# Side chains at a minibinder's interface with ester cyclase

An arginine in a surface loop is the landmark of this site on ester cyclase from Halobacteria, offering both a charged tip and a long stem to lie against. The site also includes a largely hydrophobic patch of strands.

Target sequence: MATETTEENKQRVLREFEEAWNGSDLSALDDLYAADVRIATVRTGSDDTLVSRDDLKELYSEWDDAFPDATTELHAVVAEDDAVMVWWSIHGTHEGTFRGIEPTGNHIDVEGFSYRRFDDDRIVESKDAASMAALFEQLGVELPV

Starting minibinder, 75 residues: MSRRDLSYFERLLAGLEELDAELEELVREFEREEPGNGARFQDFLDPGVPDPSDPEVQRRFAEVMARVREARRRR

Predicted starting complex, target first:
């Protein structure tokens, strides 16, 4: 059952997507995230990696630079206990360099999910997964291996 | 195990975990093609994320967690 804090956390995550992802205002992360955030990555093979809030801004900015017209459509935002799940799609045009890949001009339409866990009013754990295979297929590029 | 109805939150989390599993399998597939390809693919996916097997990253992580624990004790 949702509580006032659960609803507030939902609203904080909605603000993240509206301001940072759809509004390109990464300074919004300063109010929403703790200074250090636990994230999971495929790279680690472990449960967590701790990154700074500034590291997160850099990751977000790489996407924004590569797909400057990107729009994230939210399909669901669901809060439970101290966490929020988001189901989304990102649409955009590859018009900037993305991790060494020169602009292709191709359109993307990629589905994904995000997990955010709160301590008090700040996100302390973040996890994102998108269909990266779909992304690279849509970009039509060889992977760098 | 006795199943219960999954909440909508739990269903979305399962979707996230399925996408992560797909990426983990891609890493393993690249590694099977040639030793080291898995690591190169991971670097491509998350080039700015620290490598936890790096001793310096491990030291930084331990220092941060020590500060977090100390701050909590002071409260």
């Amino acid at each position: 059952m949702a509580t006032e804090t659960t609803e507030e956390n939902k609203q904080r995550v909605l603000r993240e997507f509206e301001e940072a992802w759809n509004g390109s205002d990464l300074s919004a992360l300063d109010d929403l995230y703790a200074a250090d955030v636990r994230i999971a990555t495929v790279r680690t093979g472990s449960d967590d990696t701790l990154v700074s809030r500034d590291d997160l801004k850099e990751l977000y900015s790489e996407w924004d630079d590569a797909f400057p017209d990107a729009t994230t459509e939210l399909h669901a935002v669901v809060a439970e206990d101290d966490a929020v799940m988001v189901w989304w799609s990102i649409h955009g045009t590859h018009e900037g360099t993305f991790r060494g890949i020169e602009p292709t001009g191709n359109h993307i339409d990629v589905e994904g999910f995000s997990y955010r866990r709160f301590d008090d009013d700040r996100i302390v754990e973040s996890k994102d997964a998108a269909s990266m295979a779909a992304l690279f297929e849509q970009l039509g590029v060889e992977l760098p291996v | 195990m006795s199943r219960r109805d999954l909440s909508y939150f739990e269903r979305l989390l399962a979707g996230l975990e399925e996408l992560d599993a797909e990426l983990e399998e891609l890493v393993r597939e690249f590694e099977r093609e040639e030793p080291g390809n898995g690591a190169r693919f991971q670097d491509f996916l998350d080039p700015g994320v620290p490598d936890p097997s790096d001793p310096e990253v491990q030291r930084r992580f331990a220092e941060v967690m020590a500060r977090v624990r100390e701050a909590r004790r002071r409260r």

At the start, the binder's first helix lies across the strands, its second helix and the following loop meet that arginine, target R99, and its third helix touches target L50 and D55. Every structure and outcome here is a computed view of the interface, not a laboratory measurement. Each step modifies the best design so far, called the reference, and is compared with it. Substitutions are always in the binder.

Step 1. D51P replaces a loop aspartate that only grazes target R43. If tested, it should come out ahead of the starting design, and it becomes the reference. The binder shifts, the proline rests against target E62 and R99, and the backbones of binder D43 and F44 gain hydrogen bonds to R99. Proline may stiffen the loop favorably, while removing a negative charge may ease the approach to E62.

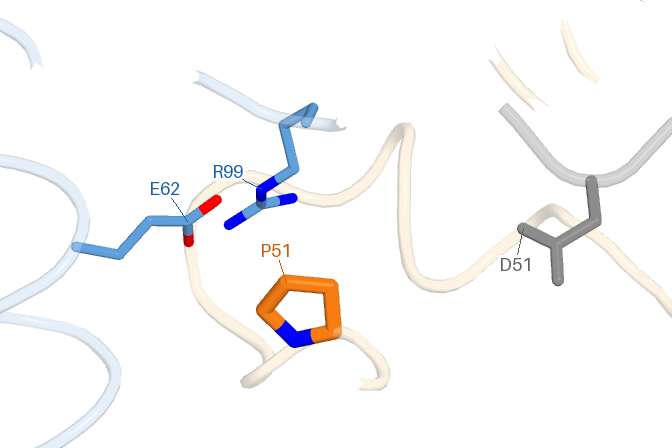
D51P beside target E62 and R99, with the old side chain gray, the new one orange and target residues blue. Each close-up shows one of several predicted models, with close polar atoms joined by dashes; the text goes by what most predictions agree on, which may be fewer bonds.

Step 2. E29Q neutralizes a first-helix glutamate that lies against target P144. In terms of predicted binding, the variant is on par with the reference, so E29 stays. Glutamine keeps that contact and adds target V145, suggesting that neither the charge nor the extra touch matters much.

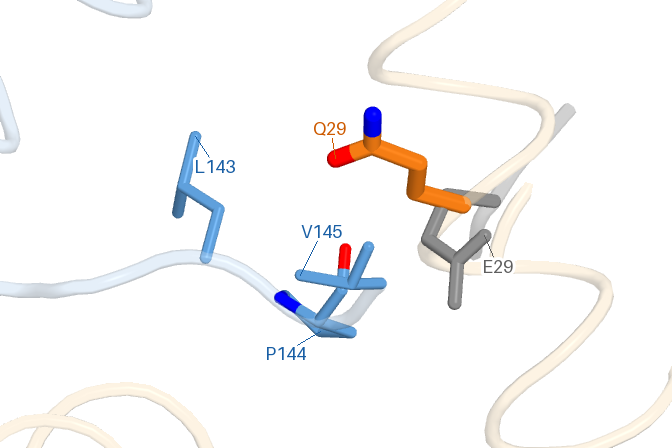
E29Q with target L143, P144 and V145.

Step 3. R72P alters the end of the third helix, where arginine brushes target E142, L143 and P144. With it, the binder likely ranks alongside the reference, which is retained. Proline makes no lasting target contact. It usually disrupts helices, but so near the terminus there may be little to disturb.

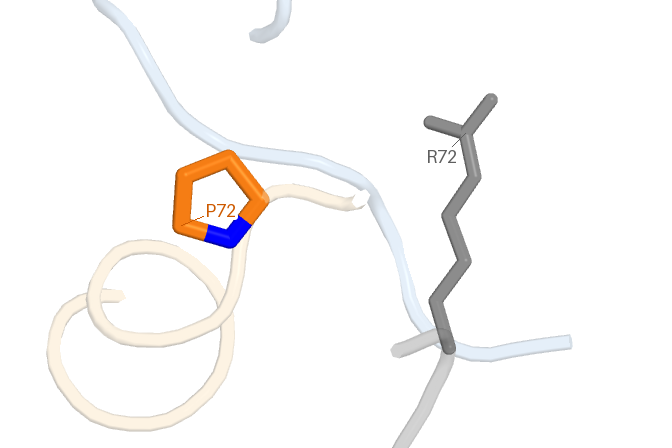
R72P, with the old binder overlaid on the new pose.

Step 4. D20G removes a first-helix side chain that touches target V42 and forms a salt bridge with target K127. Checked in silico, it looks like a wash, and D20 stays. Glycine only skims V42, which binder L16 now reaches. The salt bridge may be worth little, since pairing charges also means stripping water from them.

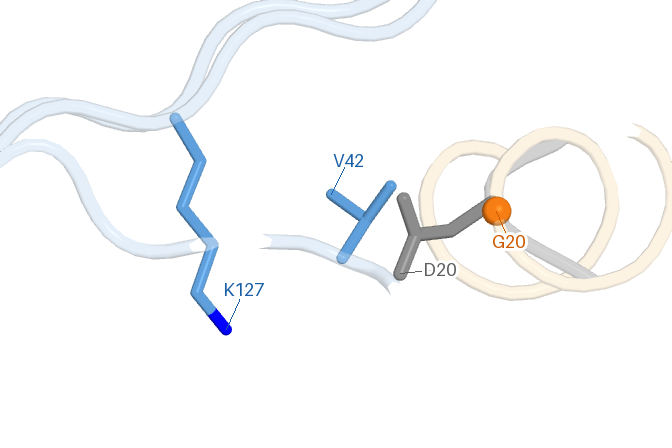
D20G with target V42 and K127.

Step 5. P47F replaces a loop proline nestled against target A129, A130 and M132. The variant's predicted affinity declines relative to the reference, and it is set aside. Phenylalanine finds no stable partner, the binder shifts, and binder D43 and F44 lose their backbone hydrogen bonds to target R99. The compact proline probably shapes the loop in a way the larger residue cannot.

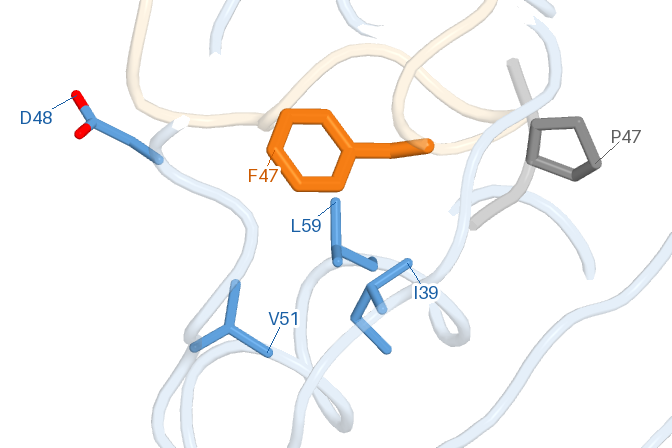
P47F with target I39, D48, V51 and L59.

Step 6. Q58F changes a third-helix glutamine that sits against target G100. Introduce it and the prediction is essentially no shift in binding, so Q58 remains. The ring touches target R99 as well as G100, while binder M65 loses target L143. The gain and the loss may cancel.

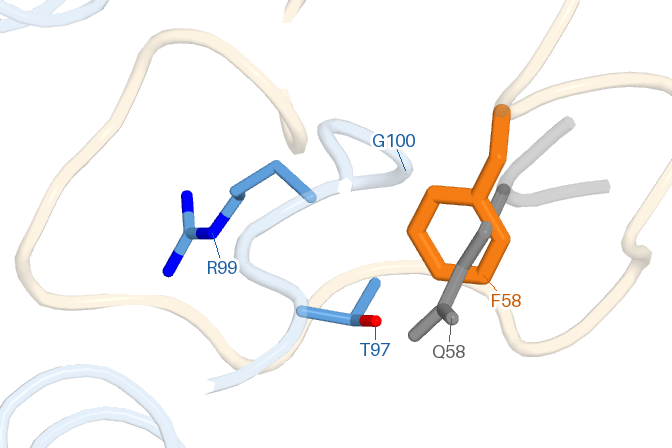
Q58F with target T97, R99 and G100.

Step 7. L19K puts lysine in the first helix, where leucine covers target F113, A129, A130 and S131. If tested, it should come out far behind the reference, so L19 is kept. The variant cannot be placed reliably on the target. A likely cause is the cost of burying a charge against a mostly nonpolar surface.

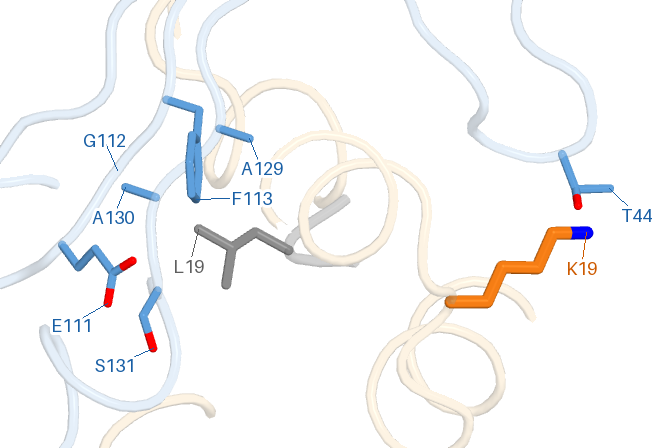
L19K overlaid on the earlier pose, with target residues including F113, A129, A130 and S131.

Step 8. L23K and P50Y come together: the first-helix leucine lightly touches target R43, and the loop proline lies on target D55. In predicted binding, the pair makes the binder inferior to the reference, and neither is kept. Neither new side chain settles on the target, and binder D43 and D46 lose backbone hydrogen bonds to target R99. Lysine may be repelled by R43, or the loop may miss its proline, but the effects cannot be separated.

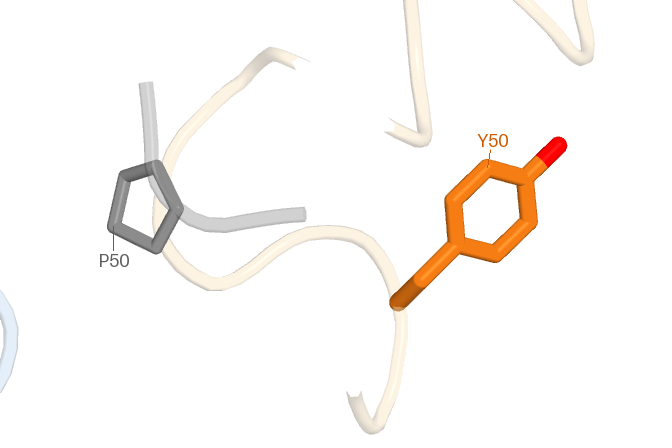
P50Y, with the old binder overlaid on the new pose.

Step 9. Q42L replaces a second-helix glutamine that leans on target R43. With it, the binder likely ranks far below the reference, so Q42 stays. No dependable bound arrangement emerges. A polar amide may suit the arginine's surroundings better than leucine, though the old contact hardly explains so large a drop.

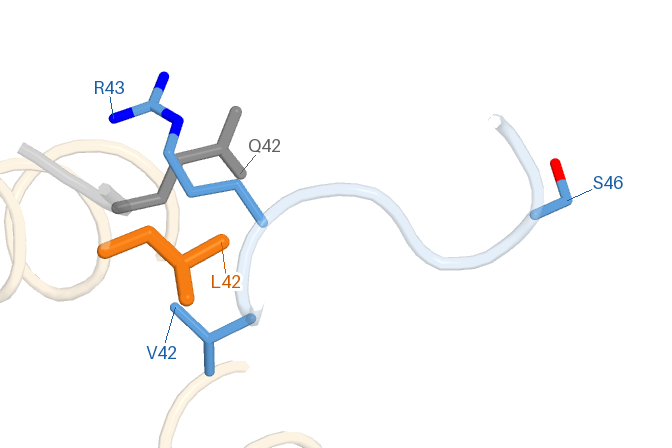
Q42L with target V42, R43 and S46.

Step 10. L12D changes a first-helix leucine seated among target V78, M85, W87 and F113. Checked in silico, it looks like a major downgrade and is dropped. The prediction yields no trustworthy placement of the binder. Aspartate is shorter and charged, and would presumably give up its surrounding water without finding a polar partner in this patch.

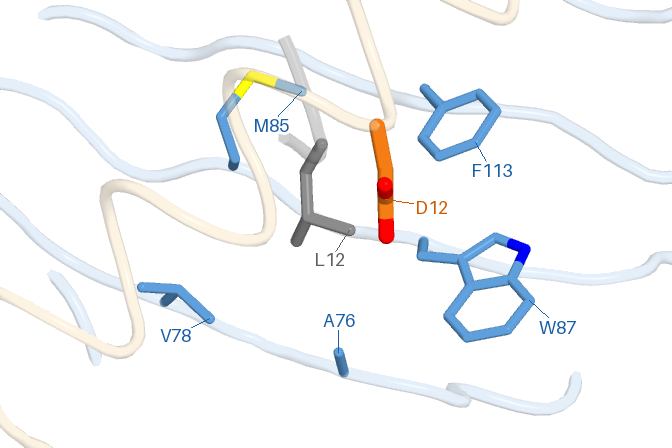
L12D overlaid on the earlier pose, with target A76, V78, M85, W87 and F113.

Step 11. G15W and L23T both alter the first helix, where the glycine has marginal contact with target F113 and the leucine with target R43. The variant's computed affinity improves over the reference, and both substitutions are carried forward. Tryptophan lies against F113, threonine grazes target A130 and M132, and the binder's third helix gains contacts with target I101 and V141. This comparison alone cannot say which substitution helps.

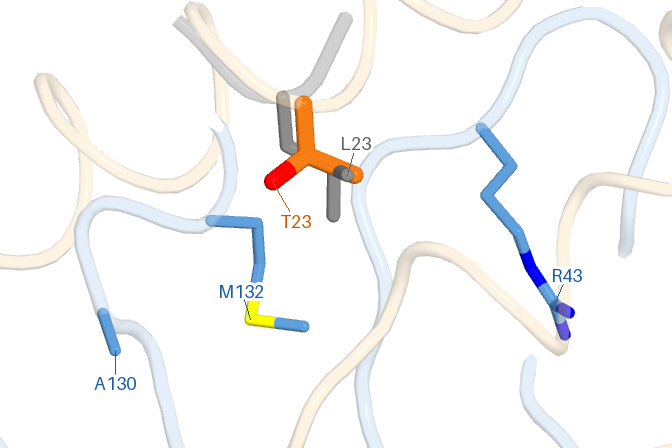
L23T with target R43, A130 and M132.

Step 12. D43E lengthens a second-helix aspartate that forms a salt bridge with target R43 and, through its backbone, a hydrogen bond with target R99. Introduce it and what you get is a steep decline in predicted binding, so D43 is retained. Glutamate holds no consistent contact, and binder Q42 also loses R43. Since the charge is unchanged, reach and geometry appear to be what count here.

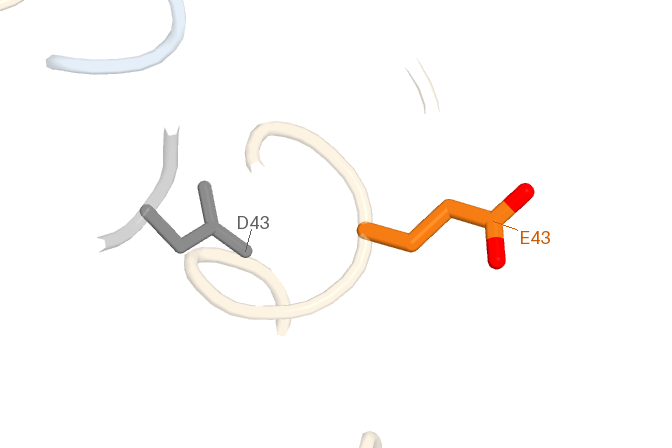
D43E, with the old binder overlaid on the new pose.

Step 13. F61Y adds a hydroxyl to a third-helix ring that rests on target R99. If tested, it should come out behind the reference, and it is not adopted. Tyrosine hydrogen bonds to the backbone of R99 and touches target G100, but binder A62 loses G100 and binder M65 loses target I101 and F136. The new bond seems to come at the expense of neighboring packing.

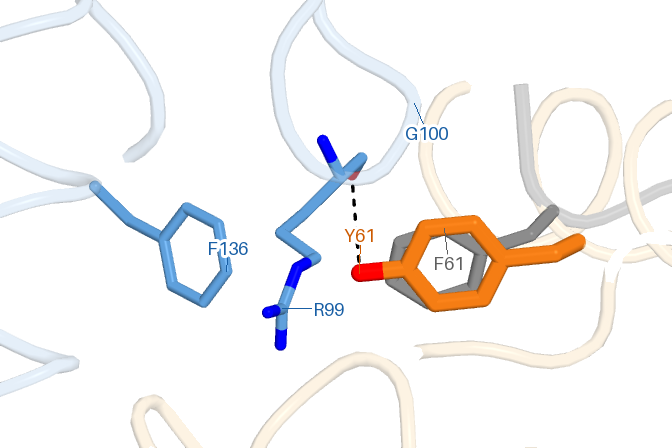
F61Y with target R99, G100 and F136.

Step 14. E29F and P47I replace the first-helix glutamate beside target P144 and the loop proline on target A129, A130 and M132, whose backbone also hydrogen bonds to target W63. In terms of expected binding, the pair is far inferior to the reference and is discarded. No reliable complex is predicted. Step 5 makes the loss of proline a plausible cause, but E29F may contribute.

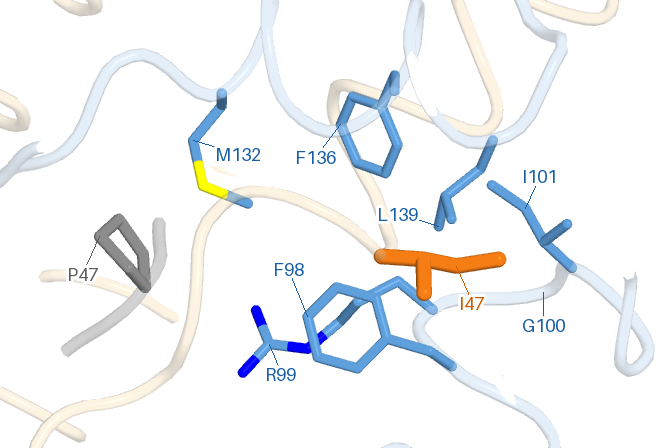
P47I overlaid on the earlier pose, with target residues including R99, I101, M132 and F136.

Step 15. W15G takes the first-helix tryptophan off target F113 and restores glycine, leaving binder T23 in place. With it, the binder likely ranks above the reference, which it replaces. Glycine scarcely reaches F113, but binder P47 gains target D128, and binder Q58 gains target R99 and a hydrogen bond to the backbone of target G100. Removing the bulk may let the binder settle better. The design now differs from that of step 1 only by L23T, so the gain in step 11 traces to threonine.

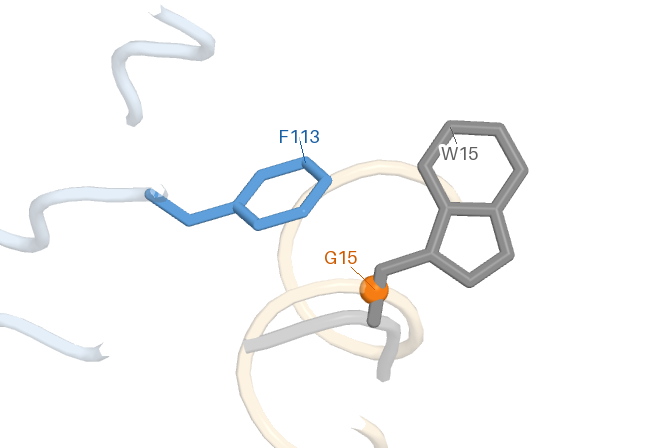
W15G with target F113.

Step 16. F9V is paired with F61Y. Binder F9, in the first helix, spreads over target V78, E80, A83, V84, M85 and Y115, while binder F61 meets target R99 and F136. Checked in silico, the pair looks like a severe downgrade, and the reference stands. Valine reaches only V78, and tyrosine repeats its contacts from step 13. Because F61Y alone costs less, albeit in a slightly different background, losing the broad ring at position 9 probably adds to the damage.

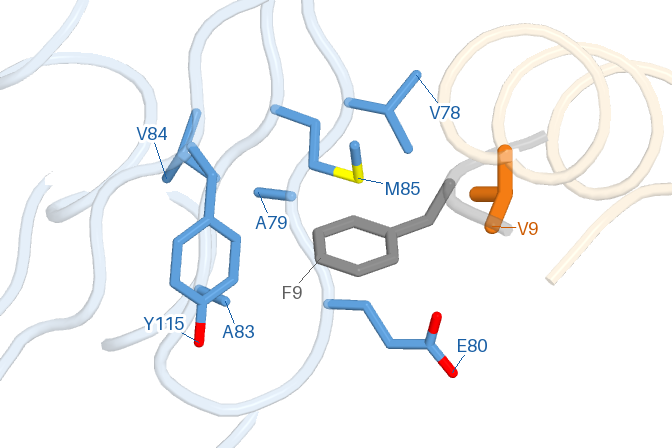
F9V with target residues including V78, E80, M85 and Y115.

Step 17. M65I replaces a third-helix methionine that lies against target F136. The variant's modelled affinity declines relative to the reference, so M65 stays. Isoleucine keeps F136 and adds target I101 and V141, so the contacts do not explain the result. Its branched shape may fit the helix less comfortably than flexible methionine.

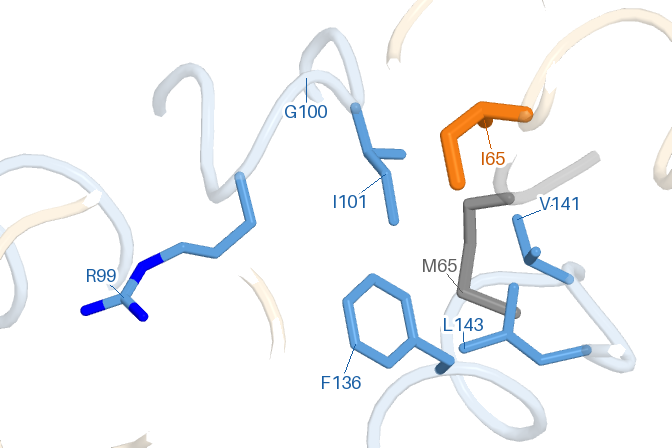
M65I with target residues including I101, F136 and V141.

The best design overall is the reference from step 15. It carries D51P and L23T and is predicted to rank far above the start, with a confidently modelled interface.

Final sequence: MSRRDLSYFERLLAGLEELDAETEELVREFEREEPGNGARFQDFLDPGVPPPSDPEVQRRFAEVMARVREARRRR

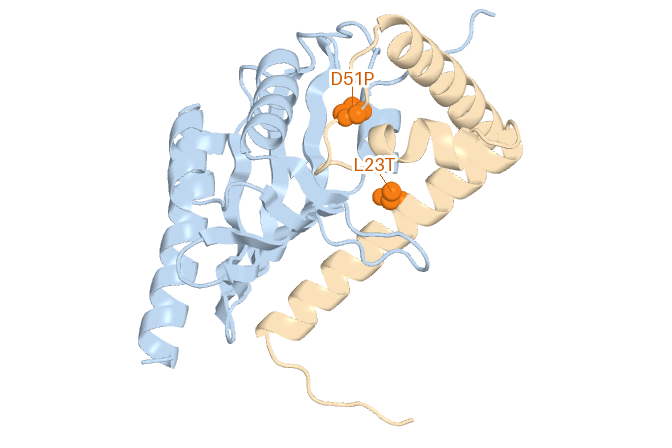
The whole final complex, with the target pale blue, the binder pale orange and the side chains that differ from the start as orange spheres.

Against the target's strands, the predictions favor a hydrophobic face on the binder's first helix: a broad aromatic ring at position 9 and leucines at 12 and 19, with L16 between them, covering target V78, M85, W87, F113 and A129. At binder position 23, they prefer the smaller, polar threonine to leucine.

Around target R99 and R43, they favor precise geometry. Binder prolines 47 and 51 appear to shape a stretch whose backbone hydrogen bonds to R99, and glutamine at 42 and the short aspartate at 43 fare much better than the alternatives tried. In the third helix, binder F61 and M65 supply nonpolar packing against target F136. The charges at binder positions 20, 29 and 72 each seem dispensable.

The predictions disfavor charge on the hydrophobic face, tryptophan at 15, a bulky replacement for proline 47, and even the conservative changes tried at 43, 61 and 65. They favor side chains that preserve the fit of the whole interface over those that merely add contacts of their own.